Design review of a minibinder against a Paraburkholderia papain-like cysteine protease

The site on this papain-like cysteine protease family protein posed a mixed chemical problem. It was mostly loop, with aromatic and aliphatic side chains lying among acids, amides and exposed backbone. A binder had to cover the greasy parts while giving the polar groups partners in place of water.

Target sequence: MFNQIPQIDLPHQPPGPEPFRTVPISIEHQLQSEWCWAAVAVAINALLPRSPGMTQCTIASQMTGGDCCNDGESDICNQPKDLADVLHLMGFDVQIGDVKSVEELADRIARKCAVAVRVSWPDGSGHFLLVTGVEDVQNLTEIKDILIADPIYGSGVCSYQDLQTDYLKQGGIWSNTYFPE

Starting binder, 64 residues: MSEEELREILGYKSFRLLMILKEAYPEEYEEFKRRVEEAFKKGDTEALKALKKEIFRAVIEKLQ

In silico complex, binder last:
């Protein structure tokens, strides 16, 4: 006998105006079901161009060797890729780490630098998204909410605790952090 | 078909996309559920693969 599946908790707008410190980065929806890495890479490259003119499908073509601008749904094109490998191909130097503290996120955001995150789902598959903001509070240890940009699930407020251990209330666990330069 | 059975058939990612439809677009959810059940009953793996792509496109269009 199985328990009821928990309701998904999509990113949302706050109930009132709350100040966040932000990075001016936005993300396209991913064009194929496995292309979170491509959508995140395009967003990062828009903020800090290392490969001008790259799109999700051209990134996928270079990562897979396929003709992904014409055949993106194919098994060759529509597959998982390691975000660090994608960013290295695009010309970024990437610092890879584990879960970051709210203070580390706040410092990165204050410098207007990109933060990408990998979430592991319970079946071991991964997903990538961006952290785009943190609450603008005097005591950084009091940050509870962050802003995210997710190429599937949307952009908005997410609790820092949920990103770590129960992303979307669906059991996603923050596994890696990427600081592209 | 139970939601756990749907998850086992569709895999974790496609199942989560389908659950987004359940909450806001229940008629579309029921239609996809019925098509998944039919494809699974027939052992039609190509239809299941195509359904996963359709579910993805439907969700992305709703979440824009």
């Amino acid at each position: 006998m199985f328990n009821q599946i928990p309701q998904i908790d999509l990113p949302h707008q706050p109930p009132g105006p709350e100040p966040f410190r932000t990075v001016p980065i936005s993300i396209e929806h991913q064009l194929q079901s496995e292309w979170c890495w491509a959508a995140v890479a395009v967003a990062i490259n828009a903020l800090l161009p290392r490969s001008p003119g790259m799109t999700q499908c051209t990134i996928a073509s270079q990562m897979t060797g396929g003709d992904c601008c014409n055949d993106g749904e194919s098994d060759i094109c529509n597959q998982p890729k390691d975000l660090a490998d994608v960013l290295h191909l695009m010309g970024f130097d990437v610092q890879i780490g584990d879960v970051k503290s709210v203070e580390e996120l706040a410092d990165r955001i204050a410098r207007k630098c990109a933060v990408a995150v990998r979430v592991s789902w319970p079946d071991g598959s991964g997903h990538f998204l961006l952290v785009t903001g943190v609450e603008d509070v005097q005591n950084l240890t009091e940050i509870k909410d962050i802003l995210i940009a997710d190429p599937i699930y949307g952009s908005g407020v997410c609790s820092y605790q949920d990103l770590q251990t129960d992303y979307l209330k669906q059991g996603g666990i923050w596994s890696n952090t990427y600081f592209p330069e | 078909m139970s939601e756990e059975e749907l998850r086992e058939i569709l895999g974790y990612k496609s199942f989560r996309l389908l659950m987004i439809l359940k909450e806001a677009y229940p008629e579309e959810y029921e239609e996809f559920k019925r098509r998944v059940e039919e494809a699974f009953k027939k052992g039609d793996t190509e239809a299941l693969k195509a359904l996963k792509k359709e579910i993805f496109r439907a969700v992305i269009e709703k979440l824009q």

All structures were computed, and every verdict on binding is a prediction from a modelled interface, not a measurement. The binder began with helix 2 against the target's Trp121, Tyr153 and Gln170, and helix 4 against the target's His29 to Ser33 loop, Glu73 and Asp75. Each candidate carried mutations of the incumbent, the best binder up to that point.

Candidate 1. I9R, Y12A and I60A together weakened predicted binding, and the starting design stayed. Binder Tyr12 had covered target Trp121, Pro122 and Asp123 and hydrogen-bonded to the Gln170 backbone, whereas alanine only grazed Asp123. Binder Ala60 nearly lost target His29, and position 9 made no lasting contact either way. The two truncations probably left too little surface covered.

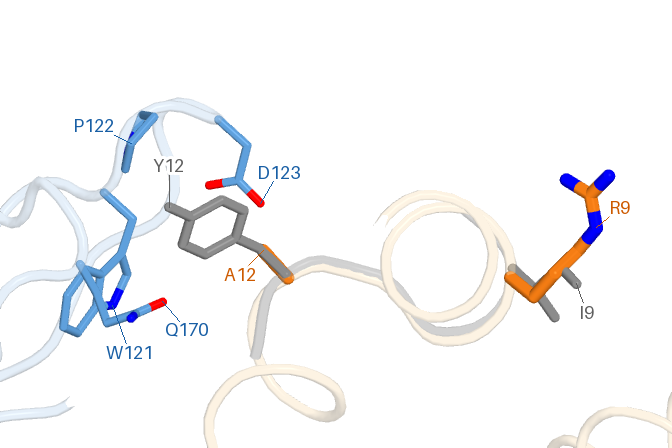
Y12A and I9R with target Trp121, Pro122, Asp123 and Gln170; close-ups show old side chains in gray, new ones in orange and target residues in blue. Dashes in these pictures mark polar contacts in a single prediction; the text goes by what most predictions agree on, which may be fewer bonds.

Candidate 2. Predicted affinity for the Y12S, R16Y variant went up, making it the incumbent. In helix 2, Ser12 hydrogen-bonded to target Asp123 through both its hydroxyl and its backbone. Binder Tyr16 added target Trp121 to arginine's Gln170 contact and took over the bond to the Gln170 backbone. The pair seemed complementary, with tyrosine's job moving one helical turn along.

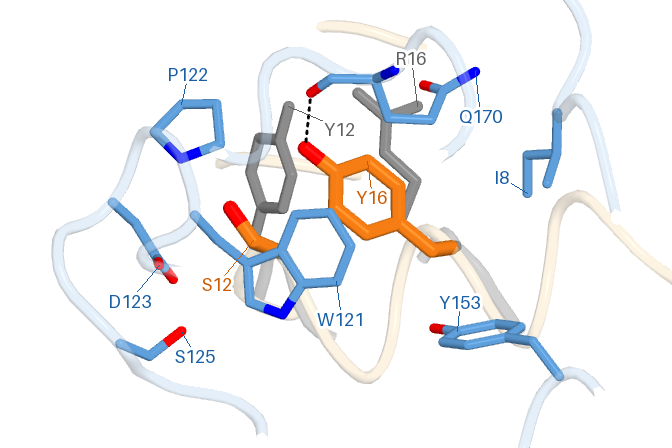
Y12S and R16Y with target Trp121, Asp123 and Gln170.

Candidate 3. The K13P, Y16T variant came out far behind the incumbent in modelled affinity and was dropped. Binder Pro13 still touched target Trp121 but could not keep lysine's salt bridge to Glu34. Binder Thr16 lay against target Tyr153 and Gln170, and the Ser12 hydroxyl lost its bond to the Asp123 side chain. Proline lacks an amide hydrogen and may also have distorted helix 2.

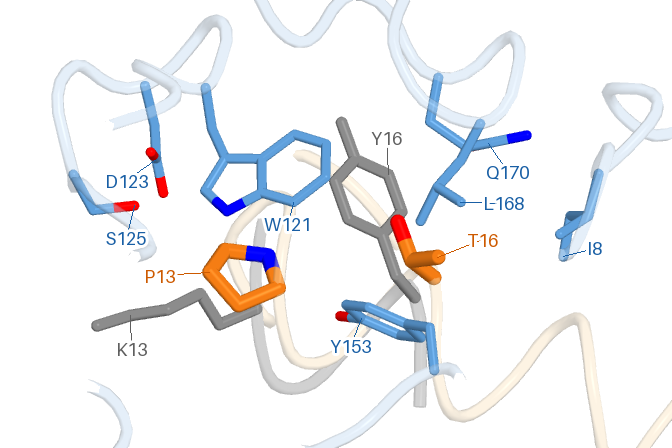
Y16T and K13P with target Trp121, Asp123, Tyr153 and Gln170.

Candidate 4. Y16T, L63N and Q64H strengthened predicted binding, and all three were carried forward. In a shifted pose, binder Thr16 kept target Trp121 and Gln170, though without tyrosine's hydrogen bond. At the end of helix 4, Asn63 turned leucine's glancing contacts into packing on target His29 and a bond to the Ile152 backbone, while binder His64 gave up His29. The new bond plausibly helped, and threonine's presence here pointed to proline as the problem in candidate 3.

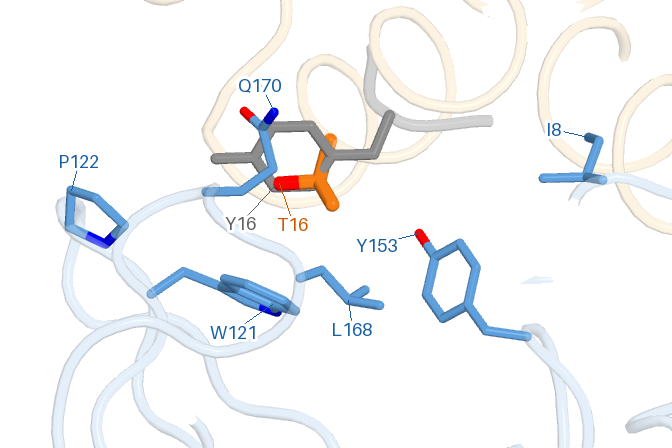
Y16T with target Trp121, Tyr153 and Gln170.

Candidate 5. Predicted affinity for the K13L, R57Y variant fell steeply, and it was discarded. No reliable pose emerged. Binder Lys13 had paired with target Glu34, while binder Arg57 had paired with target Glu73 and bonded to Gln32 and the Leu31 backbone. Removing a positive charge from each helix probably left those acids without partners.

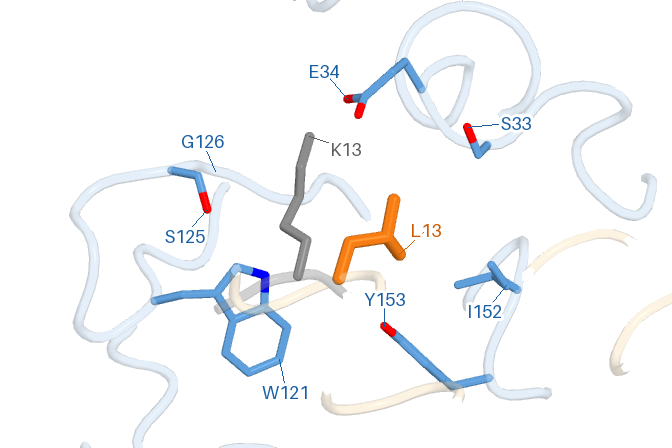
K13L with target Ser33, Glu34 and Ser125.

Candidate 6. The T16R, L17R, I20A variant finished far behind the incumbent in computed affinity and was set aside. Binder Arg16 kept threonine's partners, but Arg17 abandoned target Ile152 and Tyr153 for the Ser33 backbone, and Ala20 traded target Ile8 for Leu10. The pose moved, and binder Ser12 lost part of its hold on target Asp123. Stripping hydrophobic bulk from helix 2 was a likely cost.

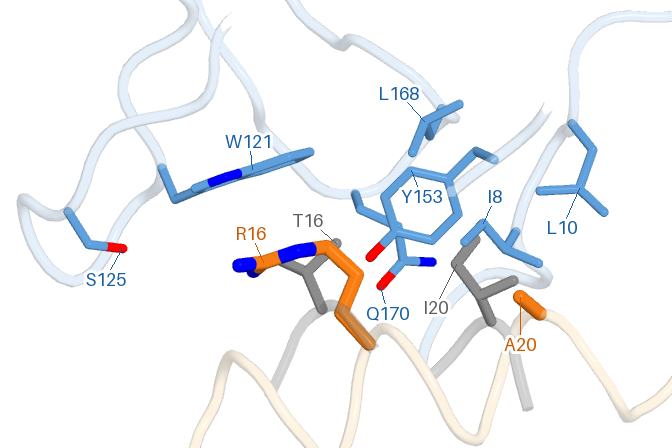
T16R and I20A with target Ile8, Leu10, Trp121, Tyr153 and Gln170.

Candidate 7. M19L and I20L left predicted binding about as it was, so the incumbent stayed. Binder Leu19 met target Gln170 as methionine had, and Leu20 added target Leu10 to Ile8 and Tyr153. The shifted pose gained some contacts with target Ile5 but lost binder Asn63's bond to Ile152. These conservative swaps apparently yielded an even trade.

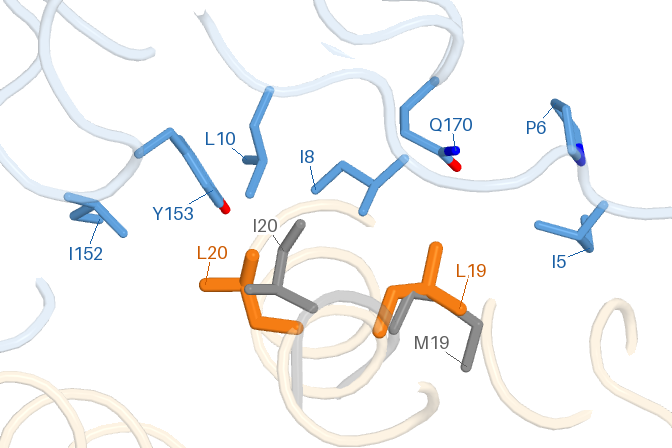
I20L and M19L with target Ile8, Leu10, Tyr153 and Gln170, the old binder laid onto the new pose.

Candidate 8. Predicted affinity for the T16I, K53R, I60W variant stayed roughly level, and it was not adopted. Binder Ile16 extended its reach to target Ile8, Tyr153 and Leu168. In helix 4, Arg53 added a salt bridge to target Asp75, while Trp60 left His29 and Ile152 for Leu31. The pose shifted and binder Ser12 lost its hydroxyl bonds to target Asp123, perhaps cancelling the gains.

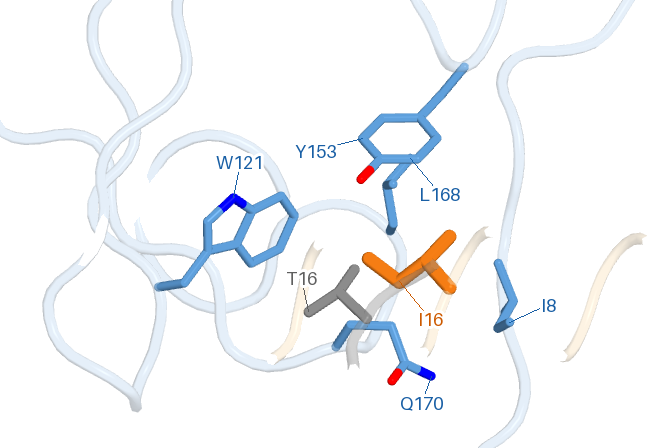
T16I with target Ile8, Trp121, Tyr153, Leu168 and Gln170.

Candidate 9. The T16V, L21M, N63W variant came out behind in modelled affinity and was passed over. Binder Val16 added target Tyr153, and position 21 stayed off the interface. Binder Trp63 kept the bond to the target's Ile152 backbone and spread onto Pro151 and Gly154. Contacts with target Ile5 and Ile8 lapsed elsewhere, but the contacts gave no clear explanation for the decline.

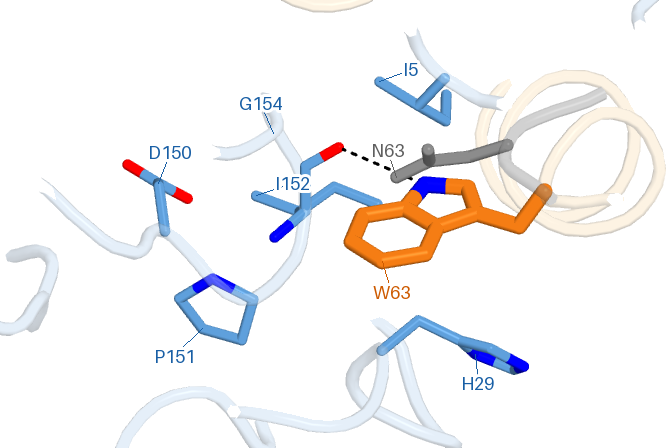
N63W with target His29, Pro151, Ile152 and Gly154, the old binder laid onto the new pose.

Candidate 10. T16H and F56A sharply weakened predicted binding and were not kept. The model could not place this binder with confidence. Binder Phe56 had stretched from helix 4 across target Gln30, Leu31, Gln32, Ser33 and Ile152, a span no methyl group could cover. Histidine may also have fitted poorly between target Trp121 and Gln170, so the cause remained ambiguous.

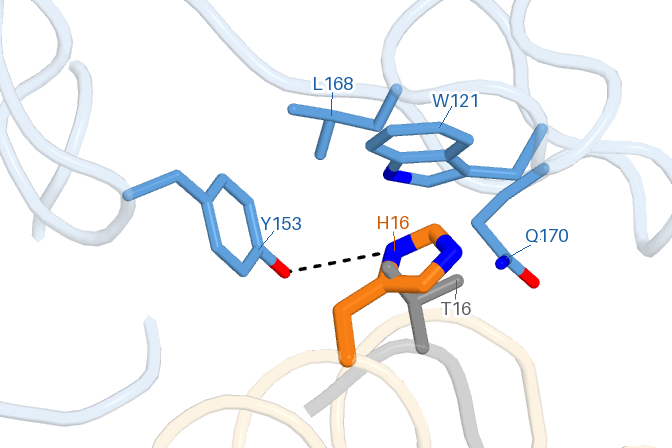
T16H with target Trp121 and Gln170.

Candidate 11. Predicted affinity for the M19I, F56S variant dropped a long way, and the incumbent held. Binder Ser56 retained only target Ser33 from the ring's broad footprint, and Ile19 hardly reached target Gln170. As the pose moved, binder Arg57 lost its bond to the target's Leu31 backbone. The ring seemed to have both covered this loop and positioned the adjacent arginine.

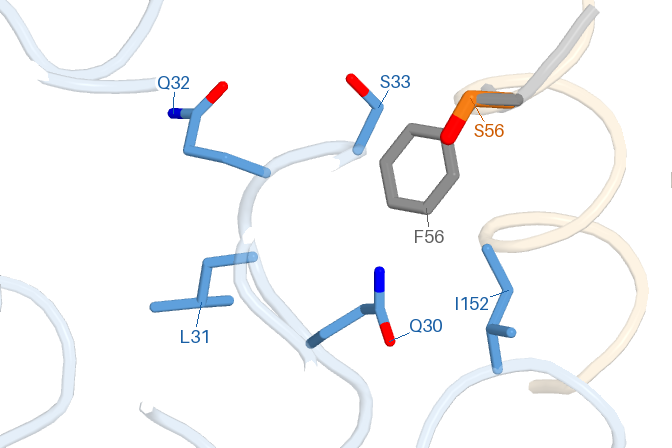
F56S with target Gln30, Leu31, Gln32, Ser33 and Ile152.

Candidate 12. The S12Y, M19N variant trailed the incumbent badly in computed affinity and was dropped. Restored binder Tyr12 regained target Pro122 and kept its main-chain bond to Asp123, but serine's hydroxyl bonds disappeared. Binder Asn19 only brushed target Gln170. Extra aromatic surface apparently did not make up for those losses.

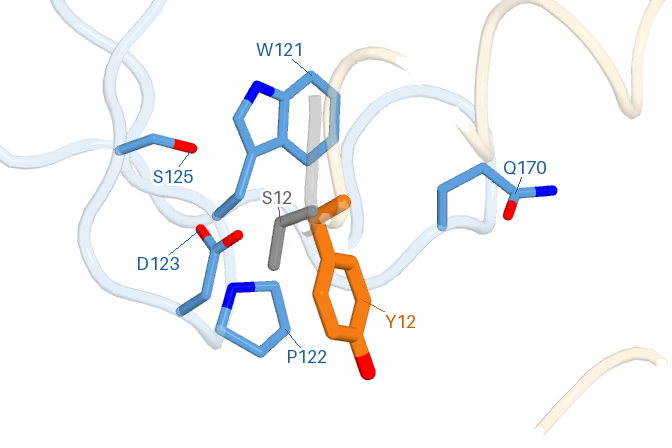
S12Y with target Trp121, Pro122 and Asp123.

Candidate 13. L17F, I20E and V59I greatly weakened predicted binding and were discarded. Binder Phe17 kept leucine's partners, target Ile152 and Tyr153, while Ile59 lost valine's faint contact with them. Binder Glu20 stayed on target Tyr153 but left Ile8. Bringing a carboxylate against hydrophobic surface, with no compensating charge, was the likeliest penalty.

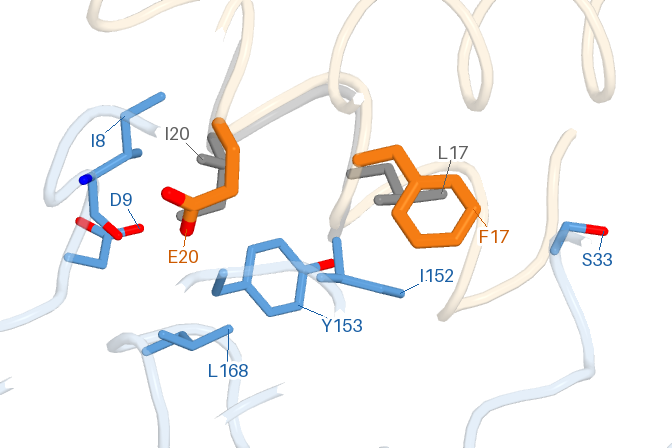
I20E and L17F with target Ile8, Ile152 and Tyr153.

Candidate 14. Predicted affinity for the S12N, K53H variant went far down, leaving the incumbent in place. Though polar, binder Asn12 did not reproduce serine's side-chain bonds to target Asp123. Binder His53 lost lysine's bond to the target's Glu73 backbone, and the displaced helix 2 lost packing on target Gln170. Side-chain length may have mattered at both positions.

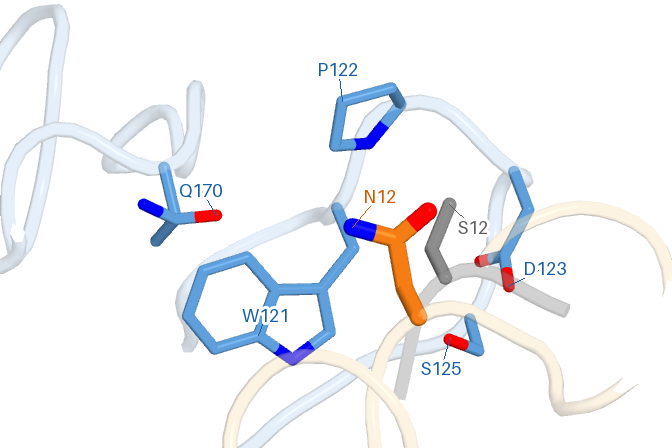
S12N with target Trp121, Pro122, Asp123 and Gln170.

Candidate 15. The F56Y, R57N, N63F variant fell far behind in modelled affinity and was set aside. It had no dependable pose. On helix 4, asparagine could not replace Arg57's charge at target Glu73, and phenylalanine had no side-chain donor for the target's Ile152 backbone. With those changes alongside it, tyrosine at binder position 56 could not be judged separately.

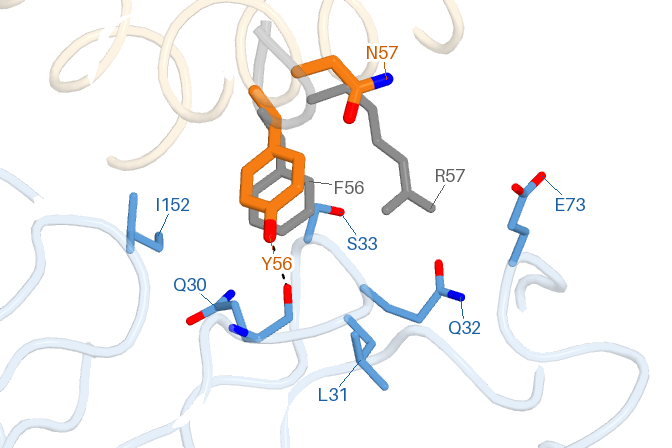
F56Y and R57N with target Gln30 to Ser33, Glu73 and Ile152.

Candidate 16. F15I and Y25G left predicted binding essentially unchanged and were not adopted. Glycine removed the binder loop's contact with target Ile5, but binder Ile15, Glu3 and Met19 took up that residue, and binder Glu23 bonded to target Gln7. This edge of the site appeared to accept interchangeable partners.

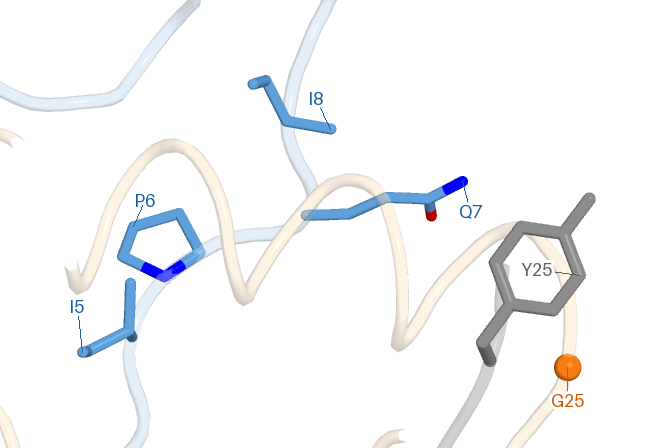
Y25G with target Ile5, Pro6, Gln7 and Ile8.

Candidate 17. Predicted affinity for the I20F variant went up, and it became the incumbent. The ring packed on target Leu10, where isoleucine had met Ile8 and Tyr153, and the backbone of binder Leu17 gained a hydrogen bond to Tyr153. As the sole mutation, I20F earned the credit. Alanine and leucine had also reached Leu10, so the gain probably involved the ring's size or the way it seated helix 2.

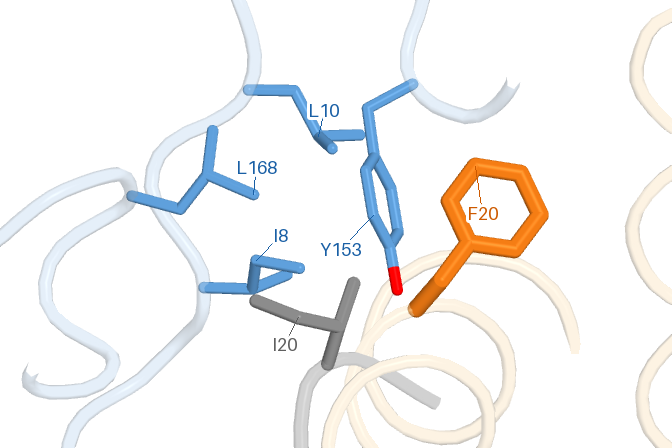
I20F with target Ile8, Leu10 and Tyr153.

Candidate 18. The F20M, F56L, R57Q variant came out far behind in computed affinity and was dropped. No trustworthy pose was found. The binder had given up its rings against target Leu10 and the Gln30 to Ser33 loop, along with its charge facing Glu73. Retaining hydrophobicity and a hydrogen-bond donor was apparently not enough.

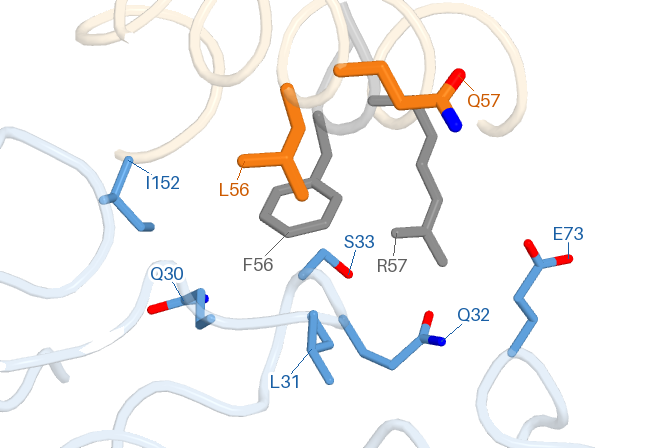
F56L and R57Q with target Gln30 to Ser33, Glu73 and Ile152.

Candidate 17 was the best design overall, carrying Y12S, R16T, I20F, L63N and Q64H relative to the start. Its predicted binding was far stronger than the starting design's, and its interface was modelled with confidence.

Final binder: MSEEELREILGSKSFTLLMFLKEAYPEEYEEFKRRVEEAFKKGDTEALKALKKEIFRAVIEKNH

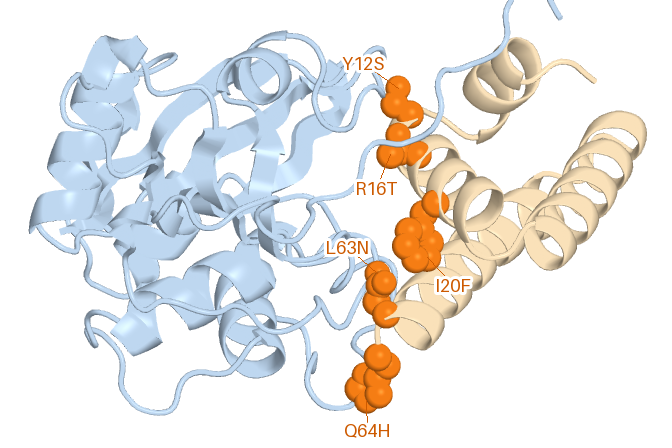
The whole final complex, with the target in pale blue, the binder in pale orange and side chains that differ from the start as orange spheres.

On binder helix 2, the predictions favored serine at 12 to hydrogen-bond with target Asp123, lysine at 13 for Glu34, and a compact residue such as threonine at 16 against Trp121 and Gln170. They also favored hydrophobic side chains, with leucine at 17 on target Ile152 and Tyr153 and phenylalanine at 20 on Leu10. On helix 4, they favored phenylalanine at 56 across the target's Gln30 to Ser33 loop, arginine at 57 and a long basic residue at 53 toward Glu73, and asparagine at 63 for the Ile152 backbone. Binder positions 15 and 25 looked tolerant.

The predictions argued against proline in helix 2, charges at binder positions 17 and 20, shrinking Phe56, and neutralizing Lys13 or Arg57. Only Phe20 was tested alone, so the other preferences were inferred from combined mutations. Throughout, added contacts did not by themselves mean stronger predicted binding.